A helical minibinder on a phage integrase

The surface that the binder covered had two main parts: a stretch of β-strand with an adjoining loop, and a helical region whose long last helix carried arginines at one end, hydrophobic side chains in the middle and glutamates along its length. It belonged to a phage integrase family protein from Pseudomonadota. The binder was a 68-residue minibinder with three helices.

Target sequence: MALTDIKIRQARAASKPIKLADSNGLYIEVKPNGSKLWRYRYRIAGKENVFAIGEYPKVSLHAARLARDNARALVRKGTHPAQARRREIAQTVEEAREPLKPSLTNGSTRRRDSGCPATTLRYPA

Starting binder sequence: SSRRARRFRLFMRVLQKLRSGQRLSRRDRRIFRYWMQQPQGRRAFNRMLNSVRRGEAADAAAAAAASQ

A model of the two together, with the target as the first chain:
């Protein structure tokens, strides 16, 4: 059936990696060096793919299942989870670089009457 | 201080959400913005990116092997 923390903690690989399945494409790969890596196996357009989620125990069983469910929803829409992750990271980095000011000058001036101090984020000391 | 360490752990959870492909809340984005202005935060972010790249290469190899 589904994995348990006990089964994951007790899993050992000798000379070759082993895979322990959970459900809905989630599995954990146990390597001979002791690393335990969460992965999600899926298909788009008939081609099999794998998405890396993270390493146990830093990523708990519960967290891995949440990440698998999010990735599965993307796959149902035909979106590769790795591509979505790259886009989210890029978006988040870009937002972190730019203050809340107009980014467009295409003949439109966006002046916010109430955008004074509230649009300038300040981090507490 | 332990308060700064606690706040940094919040950032590490945001990085884990990004690594696993989860969406970030508005609060997560504020935490991310703050720590990306700190050298410690940028170093942790770069380590997360390197881990993502290594995992994607390994996943491509694993998928190719399974297709044979």
């Amino acid at each position: 059936m589904a994995l348990t923390d006990i089964k994951i903690r007790q899993a050992r690989a000798a000379s070759k990696p082993i895979k322990l399945a959970d459900s809905n494409g989630l599995y954990i790969e146990v390597k001979p060096n002791g690393s335990k890596l969460w992965r999600y196996r899926y298909r788009i357009a008939g081609k099999e793919n794998v998405f890396a989620i993270g390493e146990y125990p830093k990523v708990s069983l519960h967290a891995a299942r949440l990440a698998r469910d999010n990735a599965r929803a993307l796959v149902r829409k035909g979106t590769h989870p790795a591509q979505a992750r790259r886009r989210e990271i890029a978006q988040t980095v870009e937002e972190a670089r730019e203050p809340l000011k107009p980014s467009l000058t295409n003949g439109s001036t966006r002046r916010r009457d109430s955008g004074c101090p509230a649009t300038t984020l300040r981090y507490p000391a | 201080s332990s308060r700064r360490a606690r706040r940094f752990r919040l950032f590490m959870r945001v990085l884990q959400k990004l690594r696993s492909g989860q969406r970030l809340s508005r609060r997560d984005r504020r935490i991310f913005r703050y720590w990306m202005q700190q050298p410690q935060g940028r170093r942790a972010f770069n380590r997360m990116l390197n881990s993502v790249r290594r995992g994607e290469a390994a996943d491509a190899a694993a998928a190719a092997a399974a297709s044979q």

All structures and binding effects described here were computed, and none was measured.

In the starting model, the binder's L18, F32, F45 and M48 lay against a hydrophobic patch formed by the target's I89, T92, V93 and A96. The binder's second helix reached toward the target's E95, while its third ran past R85 and on to the target's strands. Each mutant was made from the best design so far, called the working design, and compared with it.

When the binder was given R33M, it was predicted to bind the target worse. R33, in the second helix, had donated hydrogen bonds to the backbone of the target's E95 and E98 while resting against A96. Methionine stayed against A96 and reached the target's P99, but it had no donor to offer. The nonpolar contact apparently did not repay the lost hydrogen bonds, and R33 was kept.

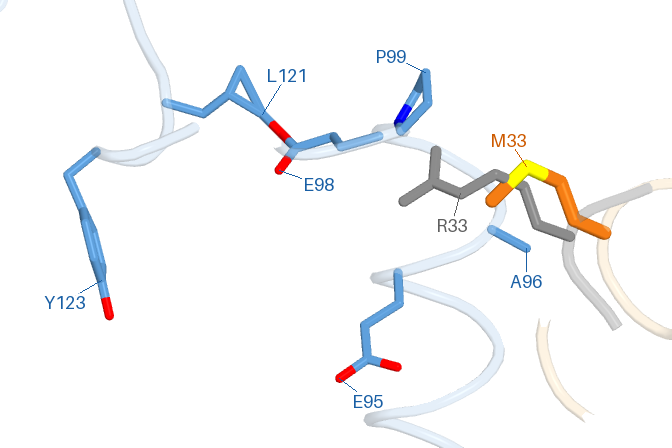
R33M near the target's E95, A96, E98 and P99, with the old side chain in gray, the new one in orange and target residues in blue. Throughout, dashed lines are the polar contacts of just the one model drawn; a bond that most other predictions lack is treated as absent in the text.

Once R7G/E56K was introduced, the modelled interaction weakened. Position 7, in the first helix, had no lasting target contact as either residue. E56, in the third helix, had formed salt bridges with the target's R85 and R86; lysine made no lasting contact, and the binder shifted on the target. Reversing the charge beside these arginines was the likelier cause, although glycine could also have loosened the first helix. Neither change was retained.

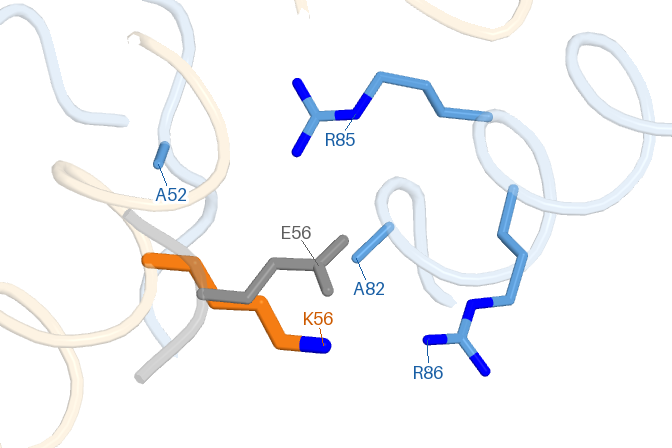
E56K with the target's A52, A82, R85 and R86.

The G55D mutant was built from the still unaltered starting design, and it was predicted to be the stronger binder. Glycine, in the third helix, had only grazed the target's strand residue A52, whereas aspartate rested against it. No salt bridge appeared, so the benefit may have come from filling a small gap, or from replacing a flexible glycine within a helix. This mutant became the working design.

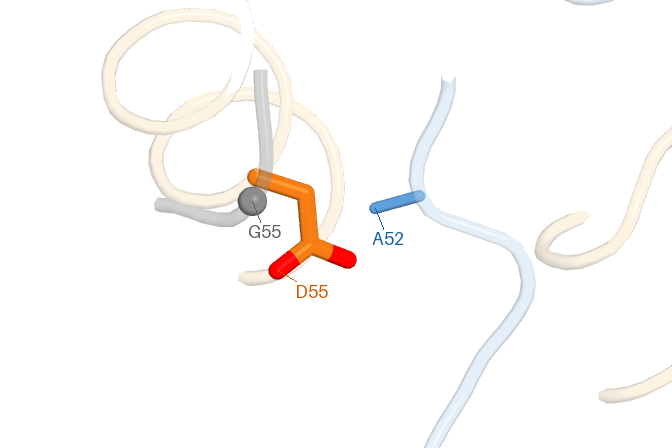
G55D beside the target's A52.

E56D was a predicted loss for binding. Aspartate retained the salt bridges to the target's R85 and R86. Elsewhere, the binder's R33 gained a hydrogen bond to the backbone of the target's A96, and the binder's A63 lost touch with the target's N49. Charge alone was evidently not enough. With one methylene fewer, aspartate may have held the third helix in a less favorable position, and it also forms helices less readily. E56 stayed.

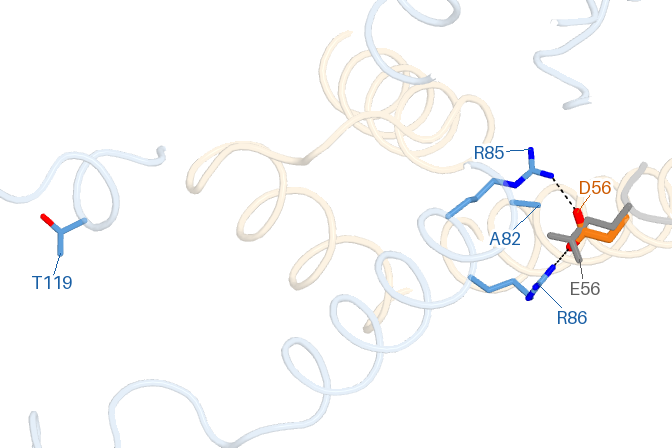
E56D with the target's A82, R85 and R86.

Given M48L, the binder was expected to bind no differently. In the working design, this third-helix methionine only brushed the target's I89, and leucine made no persistent contact. Losing so marginal a contact seemed to cost little, and the working design was left alone.

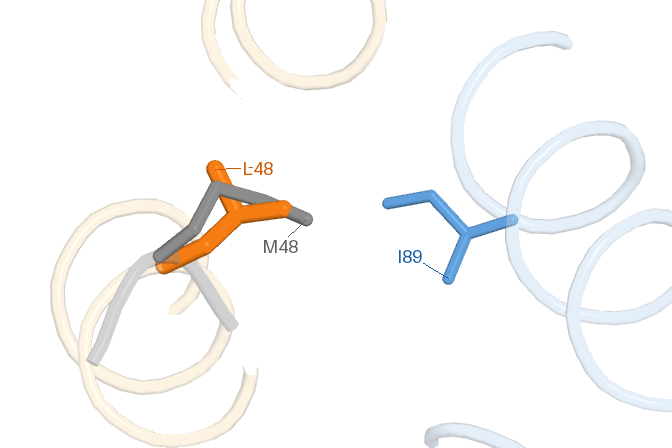
M48L near the target's I89.

With D59N in place, the computed interaction weakened. D59, in the third helix, had formed a salt bridge with the target's R39, lain along V50, F51 and A52, and hydrogen-bonded to the A52 backbone. Asparagine, nearly the same shape but neutral, kept only a hydrogen bond to R39. The binder's S20 and A63 also lost their contacts with the target's I53 and N49, respectively, although R33 gained a bond to the target's A96 backbone. The carboxylate probably anchored this end of the helix to the strands, and it was retained.

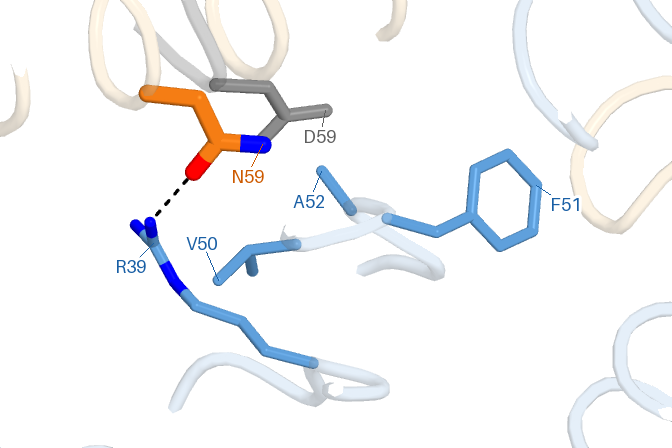
D59N with the target's R39, V50, F51 and A52.

The G21L mutant, built from the G55D design, was neither stronger nor weaker in the prediction. Glycine, in the loop after the first helix, had only skimmed the target's F51 and R85. Leucine settled among the target's F51, A71, L74, P81, A84 and R85, and its backbone hydrogen-bonded to N70. The binder's L18 and E56 picked up contacts with the target's T92 and A82, while its S20 left the target's I53. The contacts did not explain why so much new packing brought no benefit. The change was set aside.

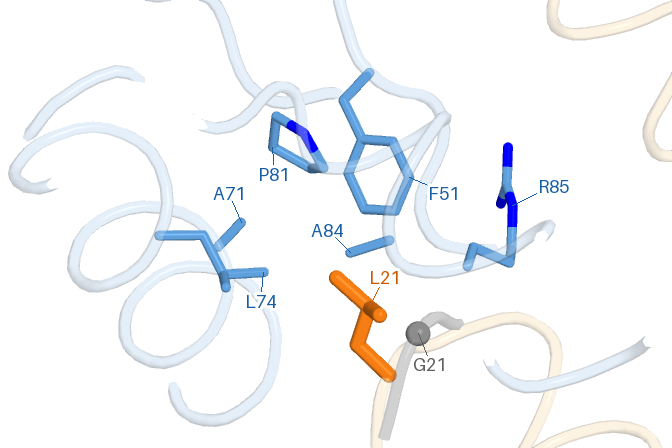
G21L among the target's F51, A71, L74, P81, A84 and R85.

R29Y/E56K was a large predicted loss for binding. R29, in the second helix, had formed salt bridges with the target's E88 and E95, whereas tyrosine merely leaned against E95. At position 56, lysine gave up the salt bridges to the target's R85 and R86 and put a positive charge close to R86. Each change plausibly did harm by removing a charge pairing, but their shares could not be separated. Both were discarded.

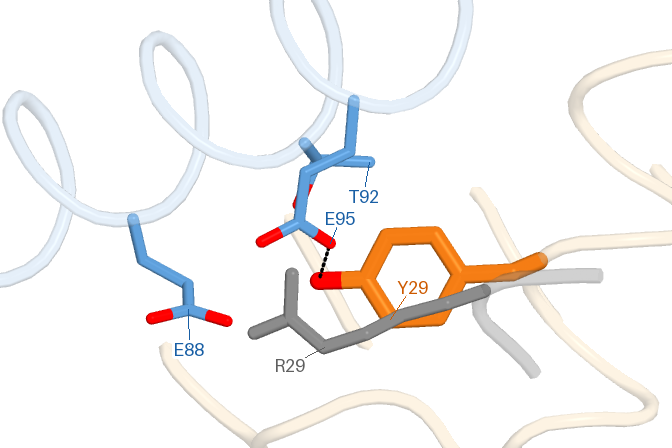
R29Y with the target's E88, T92 and E95.

When the binder received G21L/Q22L, it was predicted to bind better. L21 lay against the target's F51, P81 and R85, again with a backbone hydrogen bond to N70. Its loop neighbor Q22 had made only glancing contact with the target's N70 and E88, but L22 found a nonpolar surface on the target's L66 and A67. In addition, the binder's S20 and R33 gained hydrogen bonds to the backbone of the target's I53 and A96, respectively, and its L18 reached the target's T92. Since G21L alone had been neutral, Q22L appeared to make the difference, though it may have needed L21 beside it. Both changes joined G55D in the working design.

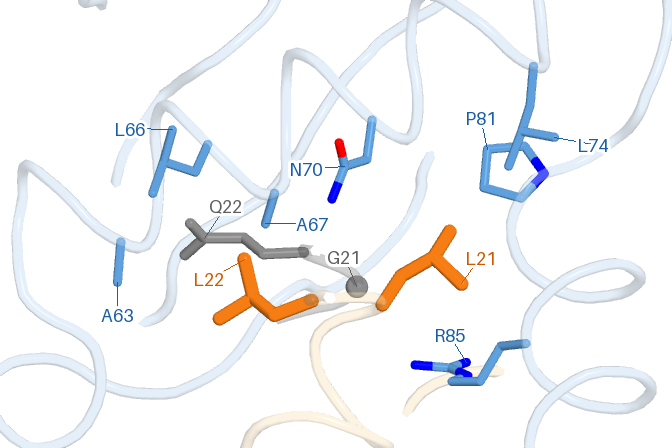
G21L/Q22L with the target's L66, A67, N70, L74, P81 and R85.

After R30K/I31R was introduced, the modelled interaction persisted essentially unaltered. Neither of these second-helix positions held a lasting target contact before or after, which probably explained why even the added charge was tolerated. The changes were not carried forward.

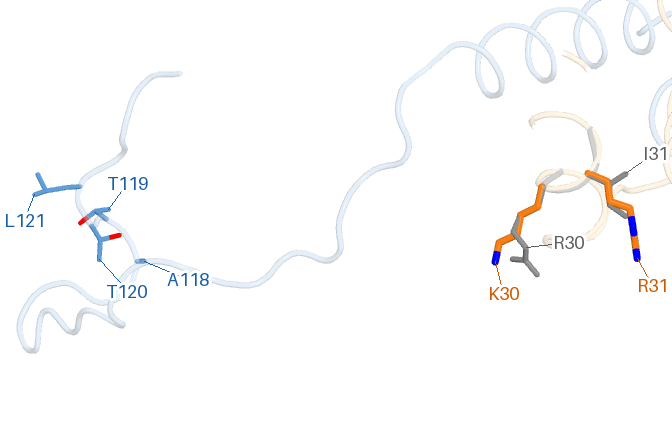
R30K/I31R with the target's A118, T119, T120 and L121.

The R29F/R30K mutant was built from the same working design, and it was predicted to be by far the weaker binder. It could not be placed reliably on the target, so its contacts were unknown. R30K had been tolerated alongside I31R, which pointed to R29F: phenylalanine could not replace the salt bridges to the target's E88 and E95. Both mutants with an aromatic ring here had fared badly, though each carried another change. R29 and R30 stayed.

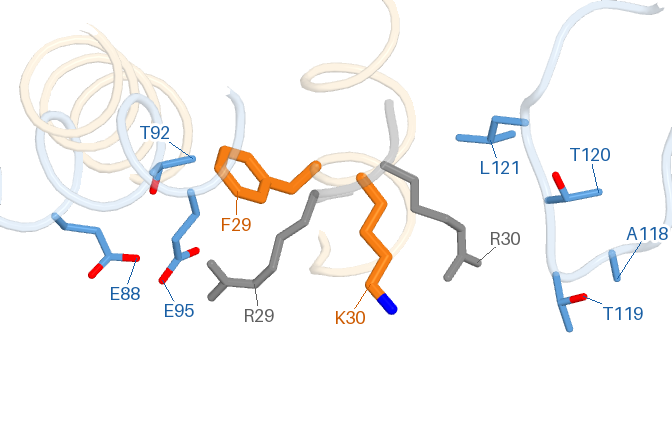
R29F/R30K laid onto the earlier design's pose, with the target's E88, T92 and E95.

R3Y was predicted to be binding-neutral. Near the start of the first helix, neither arginine nor tyrosine engaged the target consistently. A new contact far along the chain, between the binder's A62 and the target's V50, brought no evident benefit, and the change was not adopted.

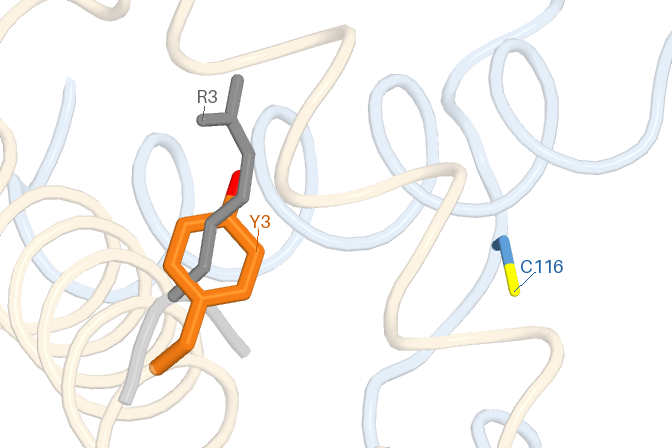
R3Y with the target's C116.

Given L22I, the binder was expected to bind worse. Isoleucine still met the target's L66 and A67, but the binder's S20 no longer lay against the target's I53. Isoleucine branches closer to the backbone than leucine does, and this may have adjusted the loop enough to disturb S20. Shape seemed to matter as well as hydrophobicity, and L22 was kept.

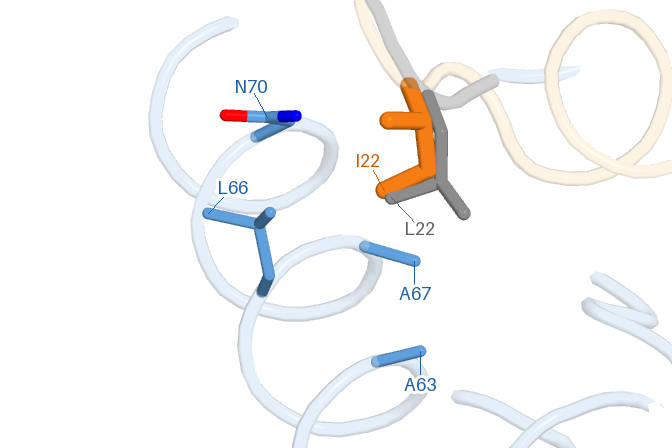
L22I with the target's A63, L66, A67 and N70.

Once R7M/I31R was introduced, the computed interaction remained about the same. One change removed a charge from the first helix and the other added one to the second, but neither position had a stable partner on the target in either form. The working design did not change.

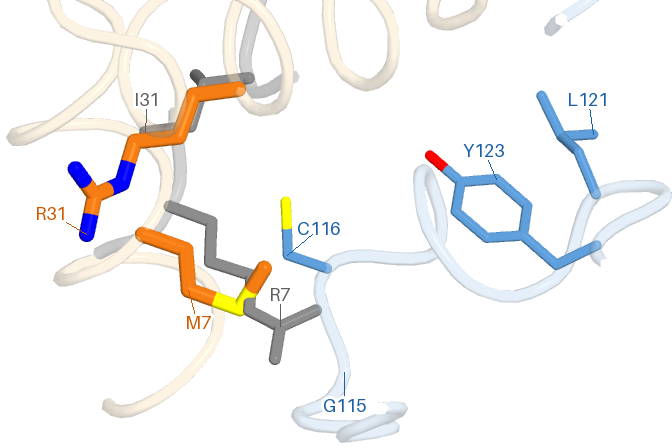
R7M/I31R with the target's G115, C116, L121 and Y123.

The Q16S/S20M mutant, altered at two first-helix positions, was the weaker binder in the prediction. Q16 had rested against the target's K58 and V59, while the shorter serine scarcely reached V59. Methionine at position 20 touched the target's I53 and V59 but lost serine's hydrogen bond to the I53 backbone. Next door, the binder's L21 lost both its contact with the target's F51 and its backbone bond to N70. The bulkier methionine may have displaced the loop, but the loss could not be assigned to either change alone. Neither was kept.

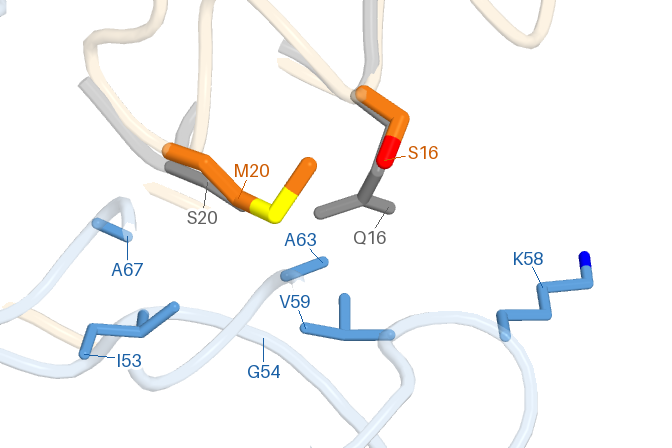
Q16S/S20M with the target's I53, G54, K58 and V59.

R7E was neutral for predicted binding. Glutamate, like the arginine it replaced, had no enduring target contact, and it was not adopted. Tolerance of even a charge reversal here supported the view that E56K had driven the earlier R7G/E56K loss, although a glycine-specific effect on the helix remained possible.

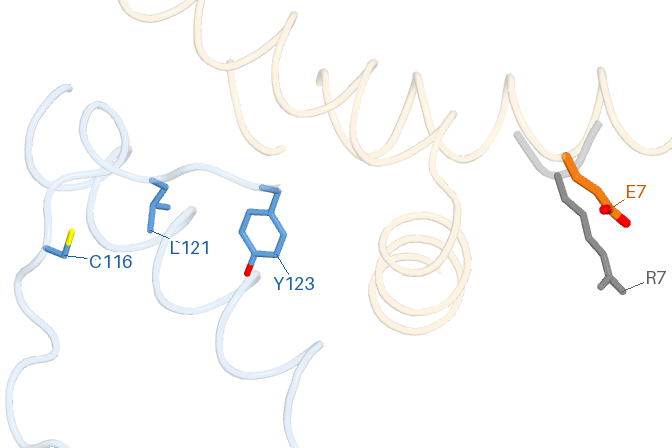
R7E with the target's C116, L121 and Y123.

When the binder was given R33I/A62W, it was predicted to bind far worse, and no dependable binding arrangement emerged. R33 had hydrogen-bonded to the backbone of the target's E95, A96 and E98 and lain against A96 and L100. Isoleucine, like methionine earlier, could not supply such bonds. A62, in the third helix, had sat just within reach of the target's R39 and V50, where tryptophan may have been too large. Either change or both could have been responsible, and both were dropped.

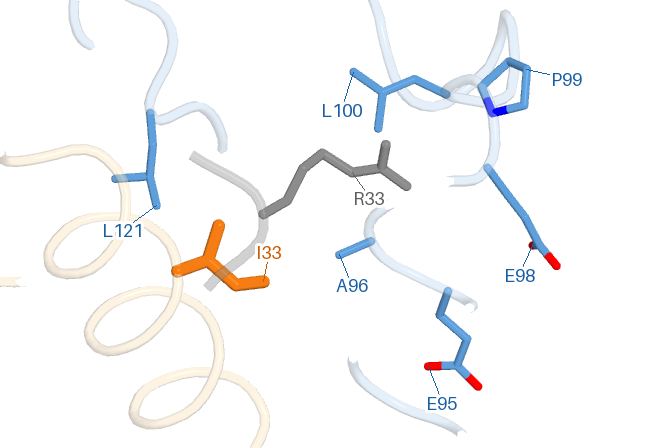
R33I laid onto the earlier design's pose, with the target's E95, A96, E98, P99 and L100.

The best design overall carried G21L/Q22L/G55D. It was predicted to bind far better than the starting design, and its interface was modelled with confidence.

Final binder sequence: SSRRARRFRLFMRVLQKLRSLLRLSRRDRRIFRYWMQQPQGRRAFNRMLNSVRRDEAADAAAAAAASQ

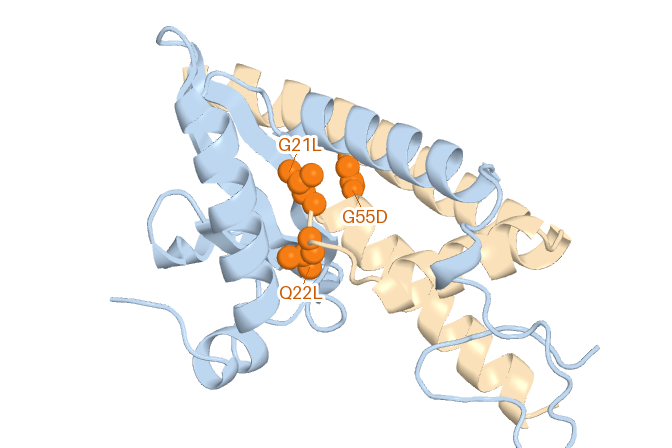
The final complex, with the target in pale blue, the binder in pale orange and the side chains that differ from the start as orange spheres.

Taken together, the predictions favored a binder with hydrophobic contacts flanked by well-matched charges. The binder's L18, F32, F45, M48 and L49 covered the target's I89, T92, V93 and A96, though only M48 among them was varied. On the third helix, the predictions favored glutamate at 56 for the target's R85 and R86, aspartate at 59 for its R39 and neighboring strand, and aspartate over glycine at 55, beside its A52. On the second helix, they favored arginine at 29 for the target's E88 and E95, and arginine at 33 for the backbone from E95 to E98. In the loop, they favored leucine at 22 against the target's L66 and A67, accompanied by leucine at 21, with Q16 and the small, hydrogen-bonding S20 left in place.

The predictions disfavored shortening or reversing the acid at binder position 56, neutralizing 59, putting hydrophobic side chains in place of the arginines at 29 and 33, and β-branching at 22. Bulk at 20 or 62 was suspect, but was tried only in combination. Binder positions 3, 7, 30 and 31 had no lasting target contacts, and changing them offered no predicted gain.